The target is the anti-sigma factor from an Actinomycetes bacterium, and the binder is a 75-residue minibinder.

Target sequence: MKTSTSASVDLALPLRKEYAQVLRLAVAGIASRLDFNWEQIEDIKLASEEAFLLVMQKKMDKNIHFNFLLRPDRIAVNVVNAHLGSFNMQSYEQKYSFFILTGLMDKVDVVPRNESYFDLKFVKKLY

Starting binder sequence, the first reference: SEEEIRRIQEALEVAGDKFARVFAEFKRVEEEHRAARGDRRRSAELQAQLSGLKAQLSGLGIELQRLLRELAAAQ

Co-folded model of the target and the binder:
């Protein structure tokens, strides 16, 4: 099954700060498959990097798994099965990361798998 | 320095508090917009408000991210 703009890309990276640059380059390339403008692509890059840093800061996982789902009208980013611990707004890091994601993206969902592991999902729409 | 760290932390709290207030307003207007289905003029007015609030949230998000990076560099 082929559509010119529908695709799924998986990216696994070590959770070390030097790989945040690799993530930024990959996101720029992936998001450029759609007609996002420069500011939208920057938003997606910044949001993805924020998620990377949030998970890295927990120091529980050694790797991070991003799934990028491209649709004709949007990109959906999923940080798969990430150790976030007790997710709450009392931690400055978690509160501000949630604010940042919410400000940069159109939709943000934190979906628990269990008490410590979550799927962190965020969506940018073209329209 | 410790003074720089304190200054950045204060800026984070200010921007974060503003984000929370604007986000609460965004959610309120979003609900009102949903309820205004069928009123073209009211819906257009509310959509304009949502666009403005979203722009504020985006700017605050970028500012928060910058401040967090500055804090990390100062420590």
């Amino acid at each position: 099954m082929k559509t010119s703009t529908s695709a799924s890309v998986d990216l696994a990276l070590p959770l070390r700060k030097e790989y945040a640059q690799v993530l930024r380059l990959a996101v720029a390339g992936i998001a450029s498959r759609l007609d996002f403008n420069w500011e939208q692509i920057e938003d997606i890059k910044l949001a993805s990097e924020e998620a990377f840093l949030l998970v890295m800061q927990k120091k529980m996982d050694k790797n991070i798994h991003f799934n990028f789902l491209l649709r004709p009208d949007r990109i959906a980013v999923n940080v798969v099965n990430a150790h976030l611990g007790s997710f709450n707004m009392q931690s400055y890091e978690q509160k501000y990361s949630f604010f940042i994601l919410t400000g940069l993206m159109d939709k943000v969902d934190v979906v628990p798998r269990n008490e410590s592991y979550f799927d962190l999902k965020f969506v940018k729409k073209l329209y | 320095s410790e003074e720089e760290i304190r200054r950045i932390q204060e800026a984070l709290e200010v921007a974060g508090d503003k984000f929370a207030r604007v986000f609460a307003e965004f959610k309120r207007v979003e609900e009102e917009h949903r309820a205004a289905r069928g009123d073209r003029r009211r819906s257009a007015e509310l959509q304009a408000q949502l666009s403005g609030l979203k722009a504020q949230l985006s700017g605050l998000g970028i500012e928060l991210q910058r401040l967090l990076r500055e804090l990390a560099a100062a420590q």

Nothing here has been tested in an assay: the structures and the effects on binding are all a model's predictions.

Lys54 sits on the binder's second helix, where its side chain hydrogen-bonds to the backbone of the target's Thr102 and Met105. Give me a call on K54R: keep, cut, or indifferent?

Indifferent; predicted binding is about flat, so the reference stays as it is. Arg54 still hydrogen-bonds to the backbone of Thr102 but no longer to that of Met105, while the binder's Gln9 picks up a contact with Tyr92. Arginine is also long and positively charged, which probably explains why so little changes.

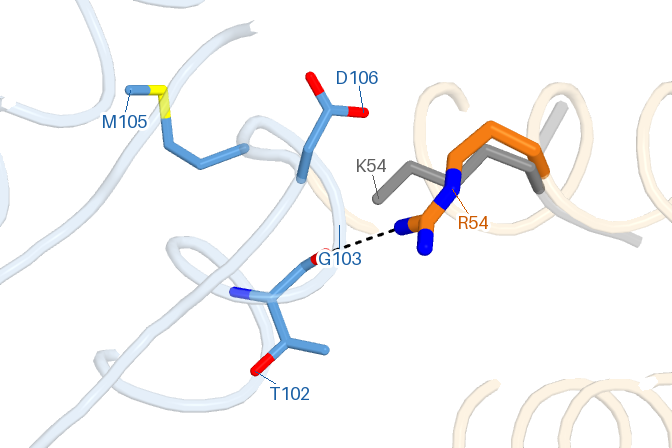
Close-up of K54R, with the old side chain in gray, the new one in orange and the target's Thr102, Gly103, Met105 and Asp106 in blue. Dashes in these pictures mark polar contacts in a single prediction; only those that persist from model to model count as bonds in the text.

Take the same lysine, with the same two hydrogen bonds to the target's backbone, and put an aromatic ring there instead. Would you kindly tell me whether the K54Y variant is a gain or a loss for binding, in your view?

Seemingly a loss, and a large one by the model's reckoning; the reference keeps Lys54. The model no longer settles on a reliable placement for the binder, so there are no new contacts to read. Tyrosine lacks the positive charge that lysine and arginine share, and that is a plausible reason for the drop.

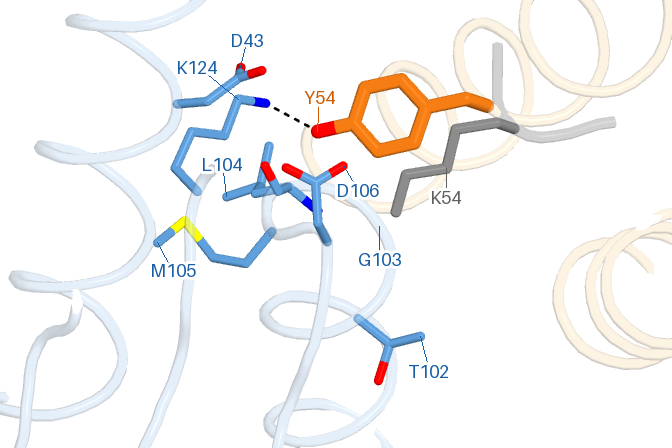
Close-up of K54Y, with the target's Thr102, Gly103, Leu104, Met105 and Asp106 among the residues drawn.

Now three changes at once. Phe19, on the binder's first helix, packs against the target's Phe99, Thr102 and Gly103; Leu64, on the second, packs against Tyr96, Phe99 and Ile100; Lys54 makes its usual hydrogen bonds. Is F19A/K54R/L64G likely to be harmful to binding?

Yes, likely harmful, and severely so in the prediction; none of the three is carried forward. The complex has no trustworthy modelled pose. K54R alone is about neutral, so suspicion falls on the other two, which together strip away two large greasy side chains. This variant can't say how the blame divides between them.

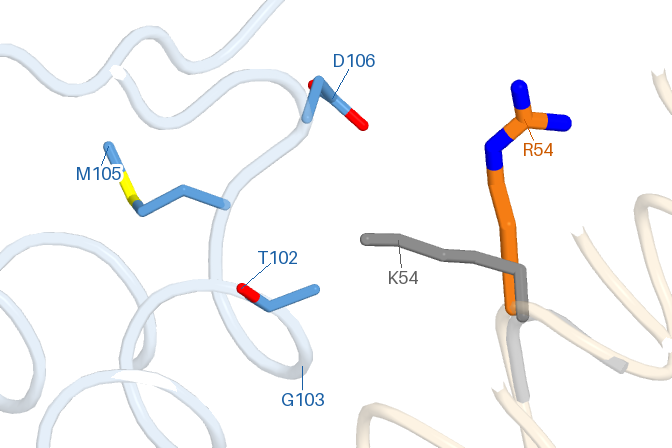
Close-up of K54R from the triple variant, laid onto the earlier design's pose, with the target's Thr102, Gly103, Met105 and Asp106.

Suppose the greasy positions stay greasy but change size or shape, while a charge appears nearby. In the reference, Gly16 on the first helix only grazes the target's Tyr96 and Phe99, and Phe19 and Leu64 pack as before. What does G16D/F19V/L64I do to binding?

It weakens predicted binding by a wide margin, and the reference is unchanged. Again the model finds no dependable arrangement of the two chains. A negative charge facing aromatic rings and a smaller side chain at 19 are both reasonable suspects, but the three changes arrive together and can't be separated here.

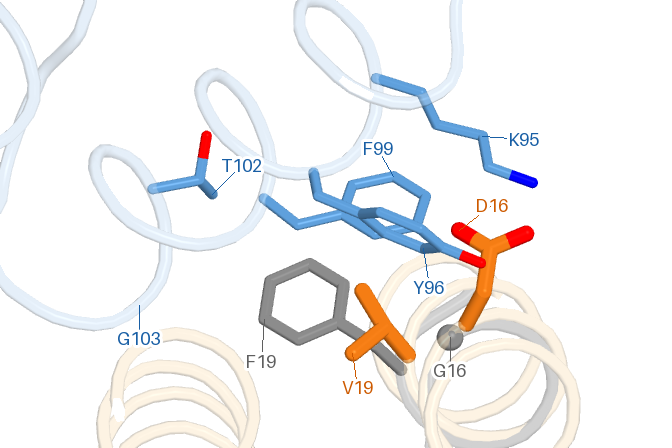
Close-up of G16D and F19V, laid onto the earlier design's pose, with the target's Lys95, Tyr96, Phe99, Thr102 and Gly103.

Another trio touches both helices. Phe19 packs on the target's Phe99, Thr102 and Gly103; Ile62 packs on Leu104; Arg69 forms a salt bridge with Glu49. Give me a call on F19D/I62F/R69K: keep, cut, or indifferent?

Cut; predicted binding worsens greatly, and all three changes are dropped. The pose is too uncertain to show what the new residues do. Placing a charged aspartate where phenylalanine meets a largely nonpolar patch is the most obvious liability, though the variant doesn't isolate it from the other two changes.

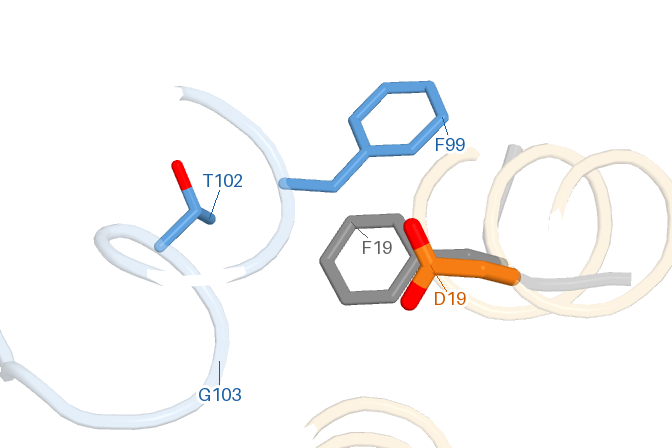
Close-up of F19D, laid onto the earlier design's pose, with the target's Phe99, Thr102 and Gly103.

What if Leu64 alone is swapped for its isomer? In the reference it packs on the target's Tyr96, Phe99 and Ile100. Would you kindly tell me whether the L64I variant is a gain or a loss for binding, in your view?

Seemingly a loss in the prediction, plain but not drastic; Leu64 stays. Ile64 packs on the same three target residues, so its own contacts don't explain the result. Elsewhere, the binder's Glu13 loses its hydrogen bond to Tyr92. Isoleucine is as greasy as leucine but differently shaped, so fit may matter here, though that is only a guess.

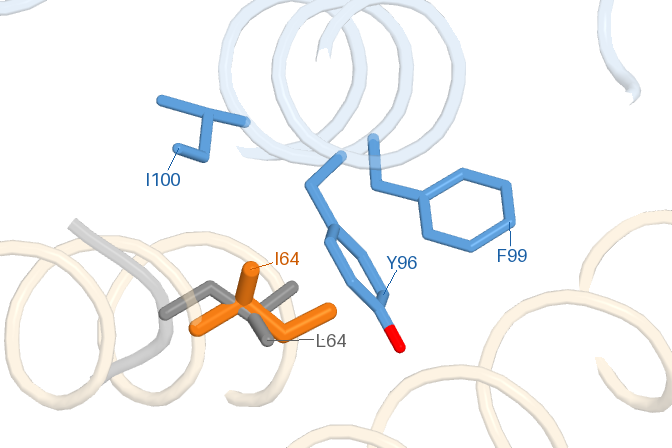
Close-up of L64I, with the target's Tyr96, Phe99 and Ile100.

Phe19, packed on the target's Phe99, Thr102 and Gly103, can also be tested by itself with something small and polar. Is F19S likely to be harmful to binding?

Yes, likely harmful, by a clear margin in the prediction, so the phenylalanine remains. Ser19 reaches only Phe99. The binder's Ala20 now packs on Phe99 and its Phe23 on Phe98, but Leu64 loses Phe99 and Glu13 loses its hydrogen bond to Tyr92. A small polar side chain probably can't replace the nonpolar surface that the aromatic ring supplies.

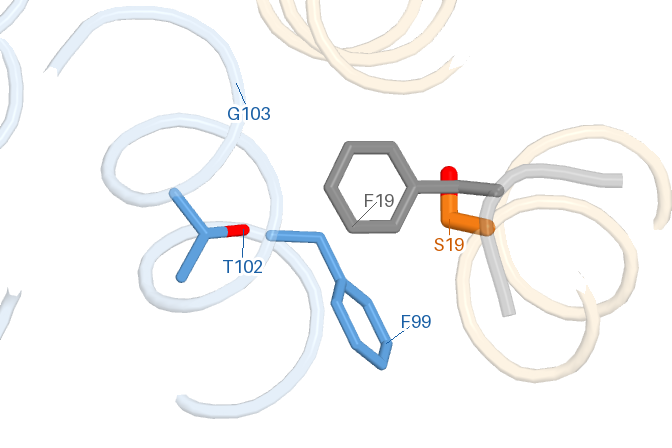
Close-up of F19S, with the target's Phe99, Thr102 and Gly103.

Then keep the ring and add only a hydroxyl. The reference still has Phe19 against the target's Phe99, Thr102 and Gly103. What does F19Y do to binding?

It weakens predicted binding, plainly, and the reference keeps Phe19. Tyr19 packs on Phe99 and Gly103 and its side chain hydrogen-bonds to the backbone of Phe99, but it gives up Thr102. The binder's Gln9 and Leu12 gain contact with Tyr92, while Leu12's backbone hydrogen bond to Tyr96 and Lys54's to the backbone of Thr102 disappear. The added polarity may suit this patch poorly, even with a hydrogen bond in return.

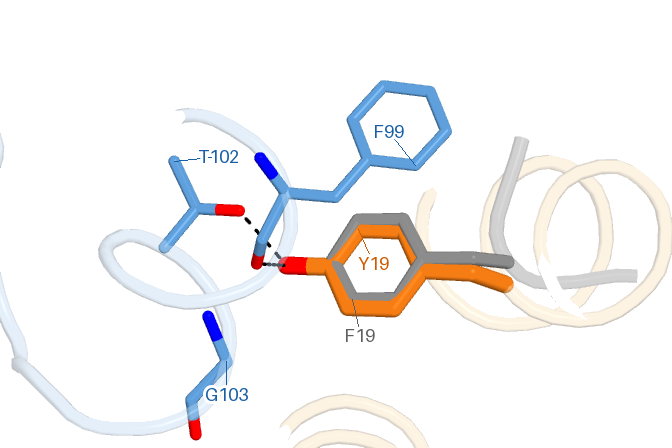
Close-up of F19Y, with the target's Phe99, Thr102 and Gly103.

Ser58 lies on the binder's second helix at the edge of the interface, just brushing the target's Asp43 and Gly103. Give me a call on S58A: keep, cut, or indifferent?

Keep; predicted binding improves, and S58A becomes part of the reference. Ala58 touches Gly103 and Leu104, still only lightly, and Glu13 loses its hydrogen bond to Tyr92. The contacts therefore don't account for the gain. One possibility is that a small nonpolar side chain is more at ease beside Leu104 than a hydroxyl.

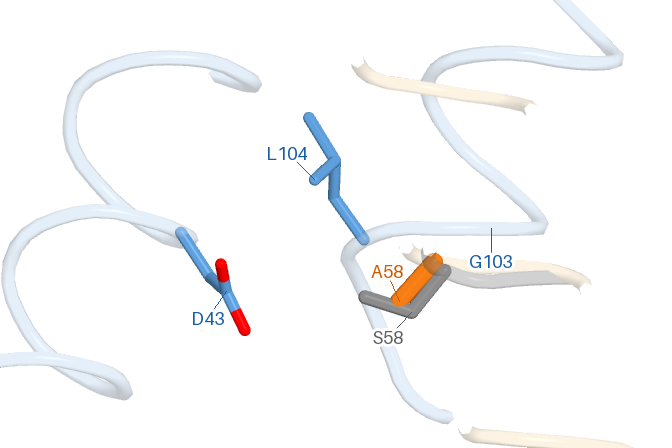
Close-up of S58A, with the target's Asp43, Gly103 and Leu104.

With Ala58 in place, return to Leu64, which still packs on the target's Tyr96, Phe99 and Ile100, and make it smaller. Would you kindly tell me whether the L64V variant is a gain or a loss for binding, in your view?

Seemingly a loss, and a large one in the prediction; Leu64 holds its place. The model can't place this binder with any certainty, so the new contacts are unknown. Valine is nonpolar too, but it is smaller than leucine and probably fills less of the space between the chains.

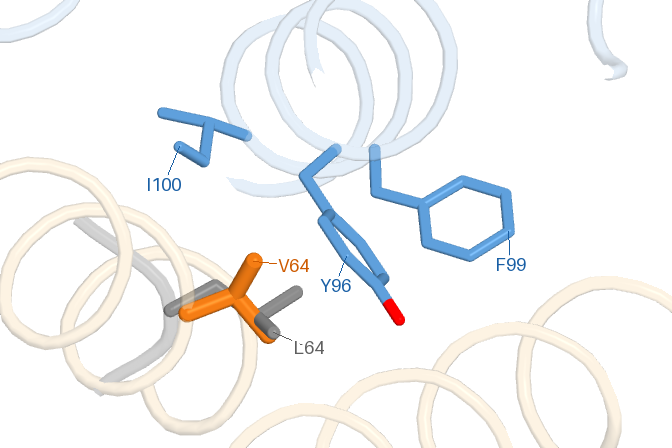
Close-up of L64V, laid onto the earlier design's pose, with the target's Tyr96, Phe99 and Ile100.

Glu13, on the first helix, no longer hydrogen-bonds to Tyr92 in the current reference and only skims the target's Tyr96. Is E13M likely to be harmful to binding?

Yes, likely harmful, to a plain degree in the prediction, so Glu13 is retained. Met13 lightly touches both Tyr92 and Tyr96, and the binder's Ile62 gains a contact with Leu46, yet neither brings a predicted benefit. Methionine has no charge or strong hydrogen-bonding group to offer the two tyrosine hydroxyls, which may be what is missed.

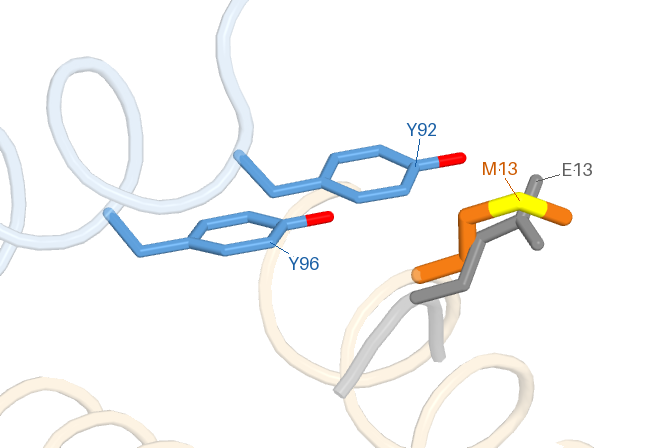
Close-up of E13M, with the target's Tyr92 and Tyr96.

Tyrosine at position 19 deserves a second look now that the reference carries S58A. Phe19 has its familiar partners, the target's Phe99, Thr102 and Gly103. What does F19Y do to binding in this setting?

It weakens predicted binding, this time by a large amount, and Phe19 stays. Whereas the same change gave a readable pose in the starting design, here no reliable one emerges. The direction matches the earlier result and again fits a dislike of added polarity, but nothing in the contacts explains why the drop is bigger.

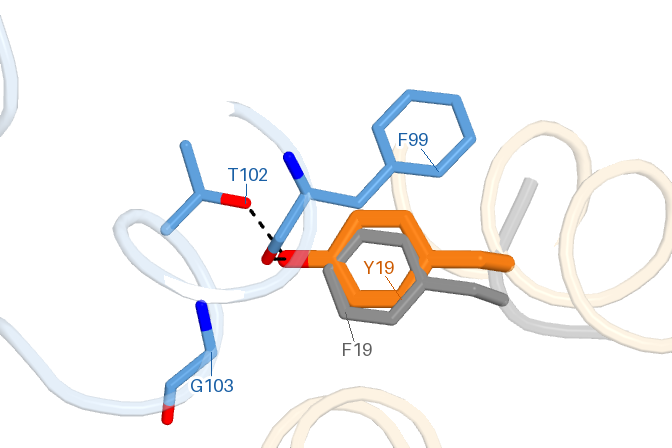
Close-up of F19Y in the S58A background, with the target's Phe99, Thr102 and Gly103.

One helical turn or so before Phe19 comes Leu12, which packs between the target's Tyr92 and Tyr96. Give me a call on L12E: keep, cut, or indifferent?

Cut; predicted binding worsens greatly, and Leu12 is kept. Glu12 barely meets Tyr96, and the whole binder shifts in the model. Phe19 moves onto Tyr96 and loses Thr102 and Gly103, while Phe23 trades Thr102 for Phe99, which Phe26 also reaches. A charged side chain is likely a poor substitute for a greasy one against these two aromatic rings.

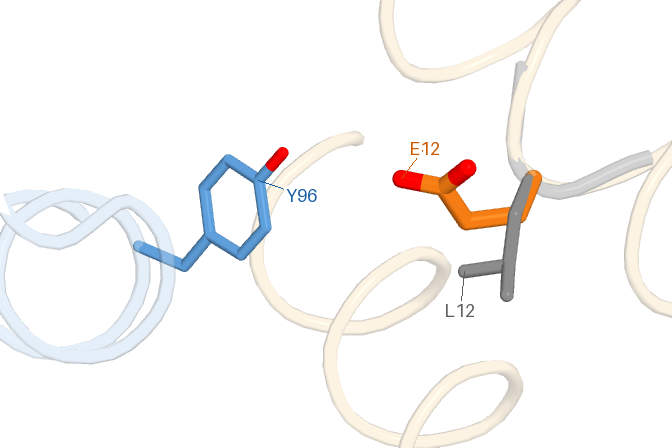
Close-up of L12E, with the old binder laid onto the new pose and the target's Tyr96 drawn.

Gly61 has no side chain, and from the second helix it only just touches the target's Ile100. Would you kindly tell me whether the G61A variant is a gain or a loss for binding, in your view?

Seemingly a gain in the prediction, so G61A joins S58A in the reference. Ala61 packs on Ile100, Gly103 and Leu104, although the binder's Ile62 loses its own contact with Leu104. The added methyl group is small and nonpolar, which probably suits this part of the target.

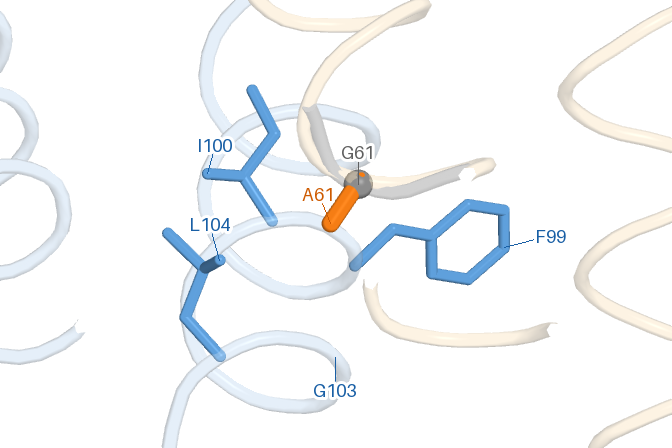
Close-up of G61A, with the target's Phe99, Ile100, Gly103 and Leu104.

If a small nonpolar residue is tolerated at 58, is there room for a larger one? Ala58 lightly touches the target's Gly103 and Leu104. Is A58V likely to be harmful to binding?

Yes, likely harmful, by a plain margin in the prediction, so Ala58 remains. Val58 also brushes Asp43, still without firm contact. Glu13 regains its hydrogen bond to Tyr92 and packs on it, and Lys54's hydrogen bond moves from the backbone of Thr102 to that of Gly103, but Arg69 loses its salt bridge with Glu49. Perhaps the extra bulk unsettles the neighboring contacts.

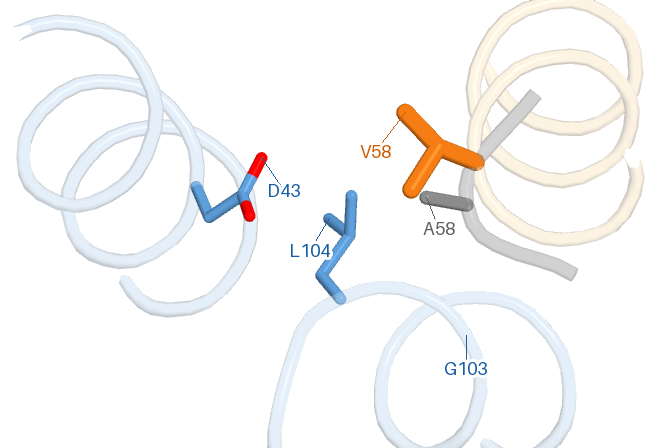
Close-up of A58V, with the target's Asp43, Gly103 and Leu104.

Three changes now fall on the first helix. Glu13 lightly touches the target's Tyr92 and Tyr96, Ala15 has no lasting contact with the target, and Phe23 packs on Thr102. What does E13D/A15V/F23Y do to binding?

It strengthens predicted binding, and all three changes enter the reference. Asp13 hydrogen-bonds to both Tyr92 and Tyr96 and packs on Tyr92; Val15 still makes no steady contact, and Tyr23 packs on Thr102 as phenylalanine did. The new hydrogen bonds are the clearest visible difference and may contribute, but the variant can't divide the credit among the three.

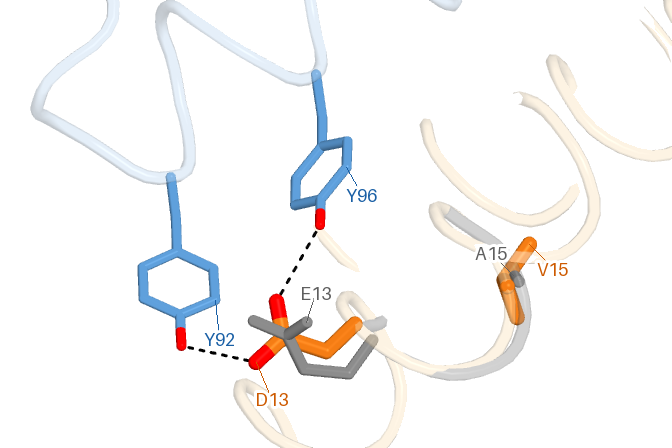
Close-up of E13D and A15V, with the target's Tyr92 and Tyr96.

Which design, then, comes out best overall? It is the one carrying E13D/A15V/F23Y/S58A/G61A, predicted to bind far better than the starting design, and its modelled interface is a confident one.

Final binder sequence: SEEEIRRIQEALDVVGDKFARVYAEFKRVEEEHRAARGDRRRSAELQAQLSGLKAQLAGLAIELQRLLRELAAAQ

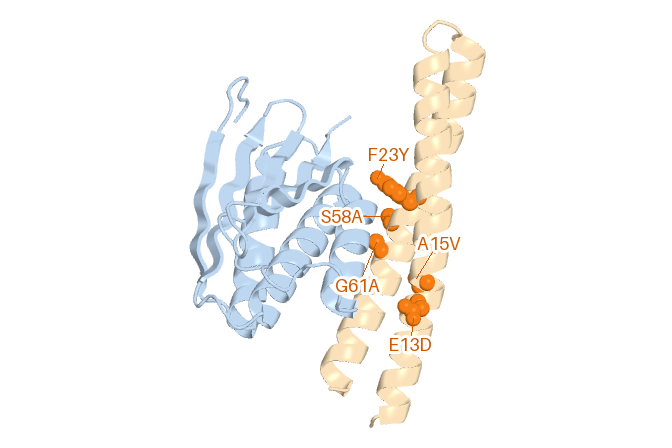
The whole final complex, with the target in pale blue, the binder in pale orange and the side chains that differ from the start shown as orange spheres.

So what does this target want from a binder? The predictions favor a greasy core set against the target's helices. Position 19 wants phenylalanine, packed on Phe99, Thr102 and Gly103: serine and tyrosine each lose when tried alone, and the variants with alanine, valine or aspartate there also fail, though alongside other changes. Position 64 wants leucine against Tyr96, Phe99 and Ile100, since isoleucine and valine both do worse. Position 12 wants a nonpolar side chain such as leucine between Tyr92 and Tyr96, and glutamate there is costly.

Around that core, polar groups appear to help where they have partners. At position 13, facing the same two tyrosines, an acid is preferred to methionine; aspartate looks promising, but its gain is shared with A15V and F23Y. At position 54, a long, positively charged side chain that can hydrogen-bond to the target's backbone near Thr102 is favored: lysine and arginine are about equal, and tyrosine is poor. In the final model, Gln65 hydrogen-bonds to Glu50 and to the backbone of Leu46, and Arg69 pairs with Glu49. Keeping both is sensible, although neither has been tested on its own.

Where the second helix runs close to Gly103 and Leu104, small and nonpolar is the safest choice: alanine improves on serine at 58 and on glycine at 61, while valine at 58 goes too far. What to avoid, on these predictions, is charge or added polarity in the greasy core, trimming of its large side chains, and extra bulk at 58.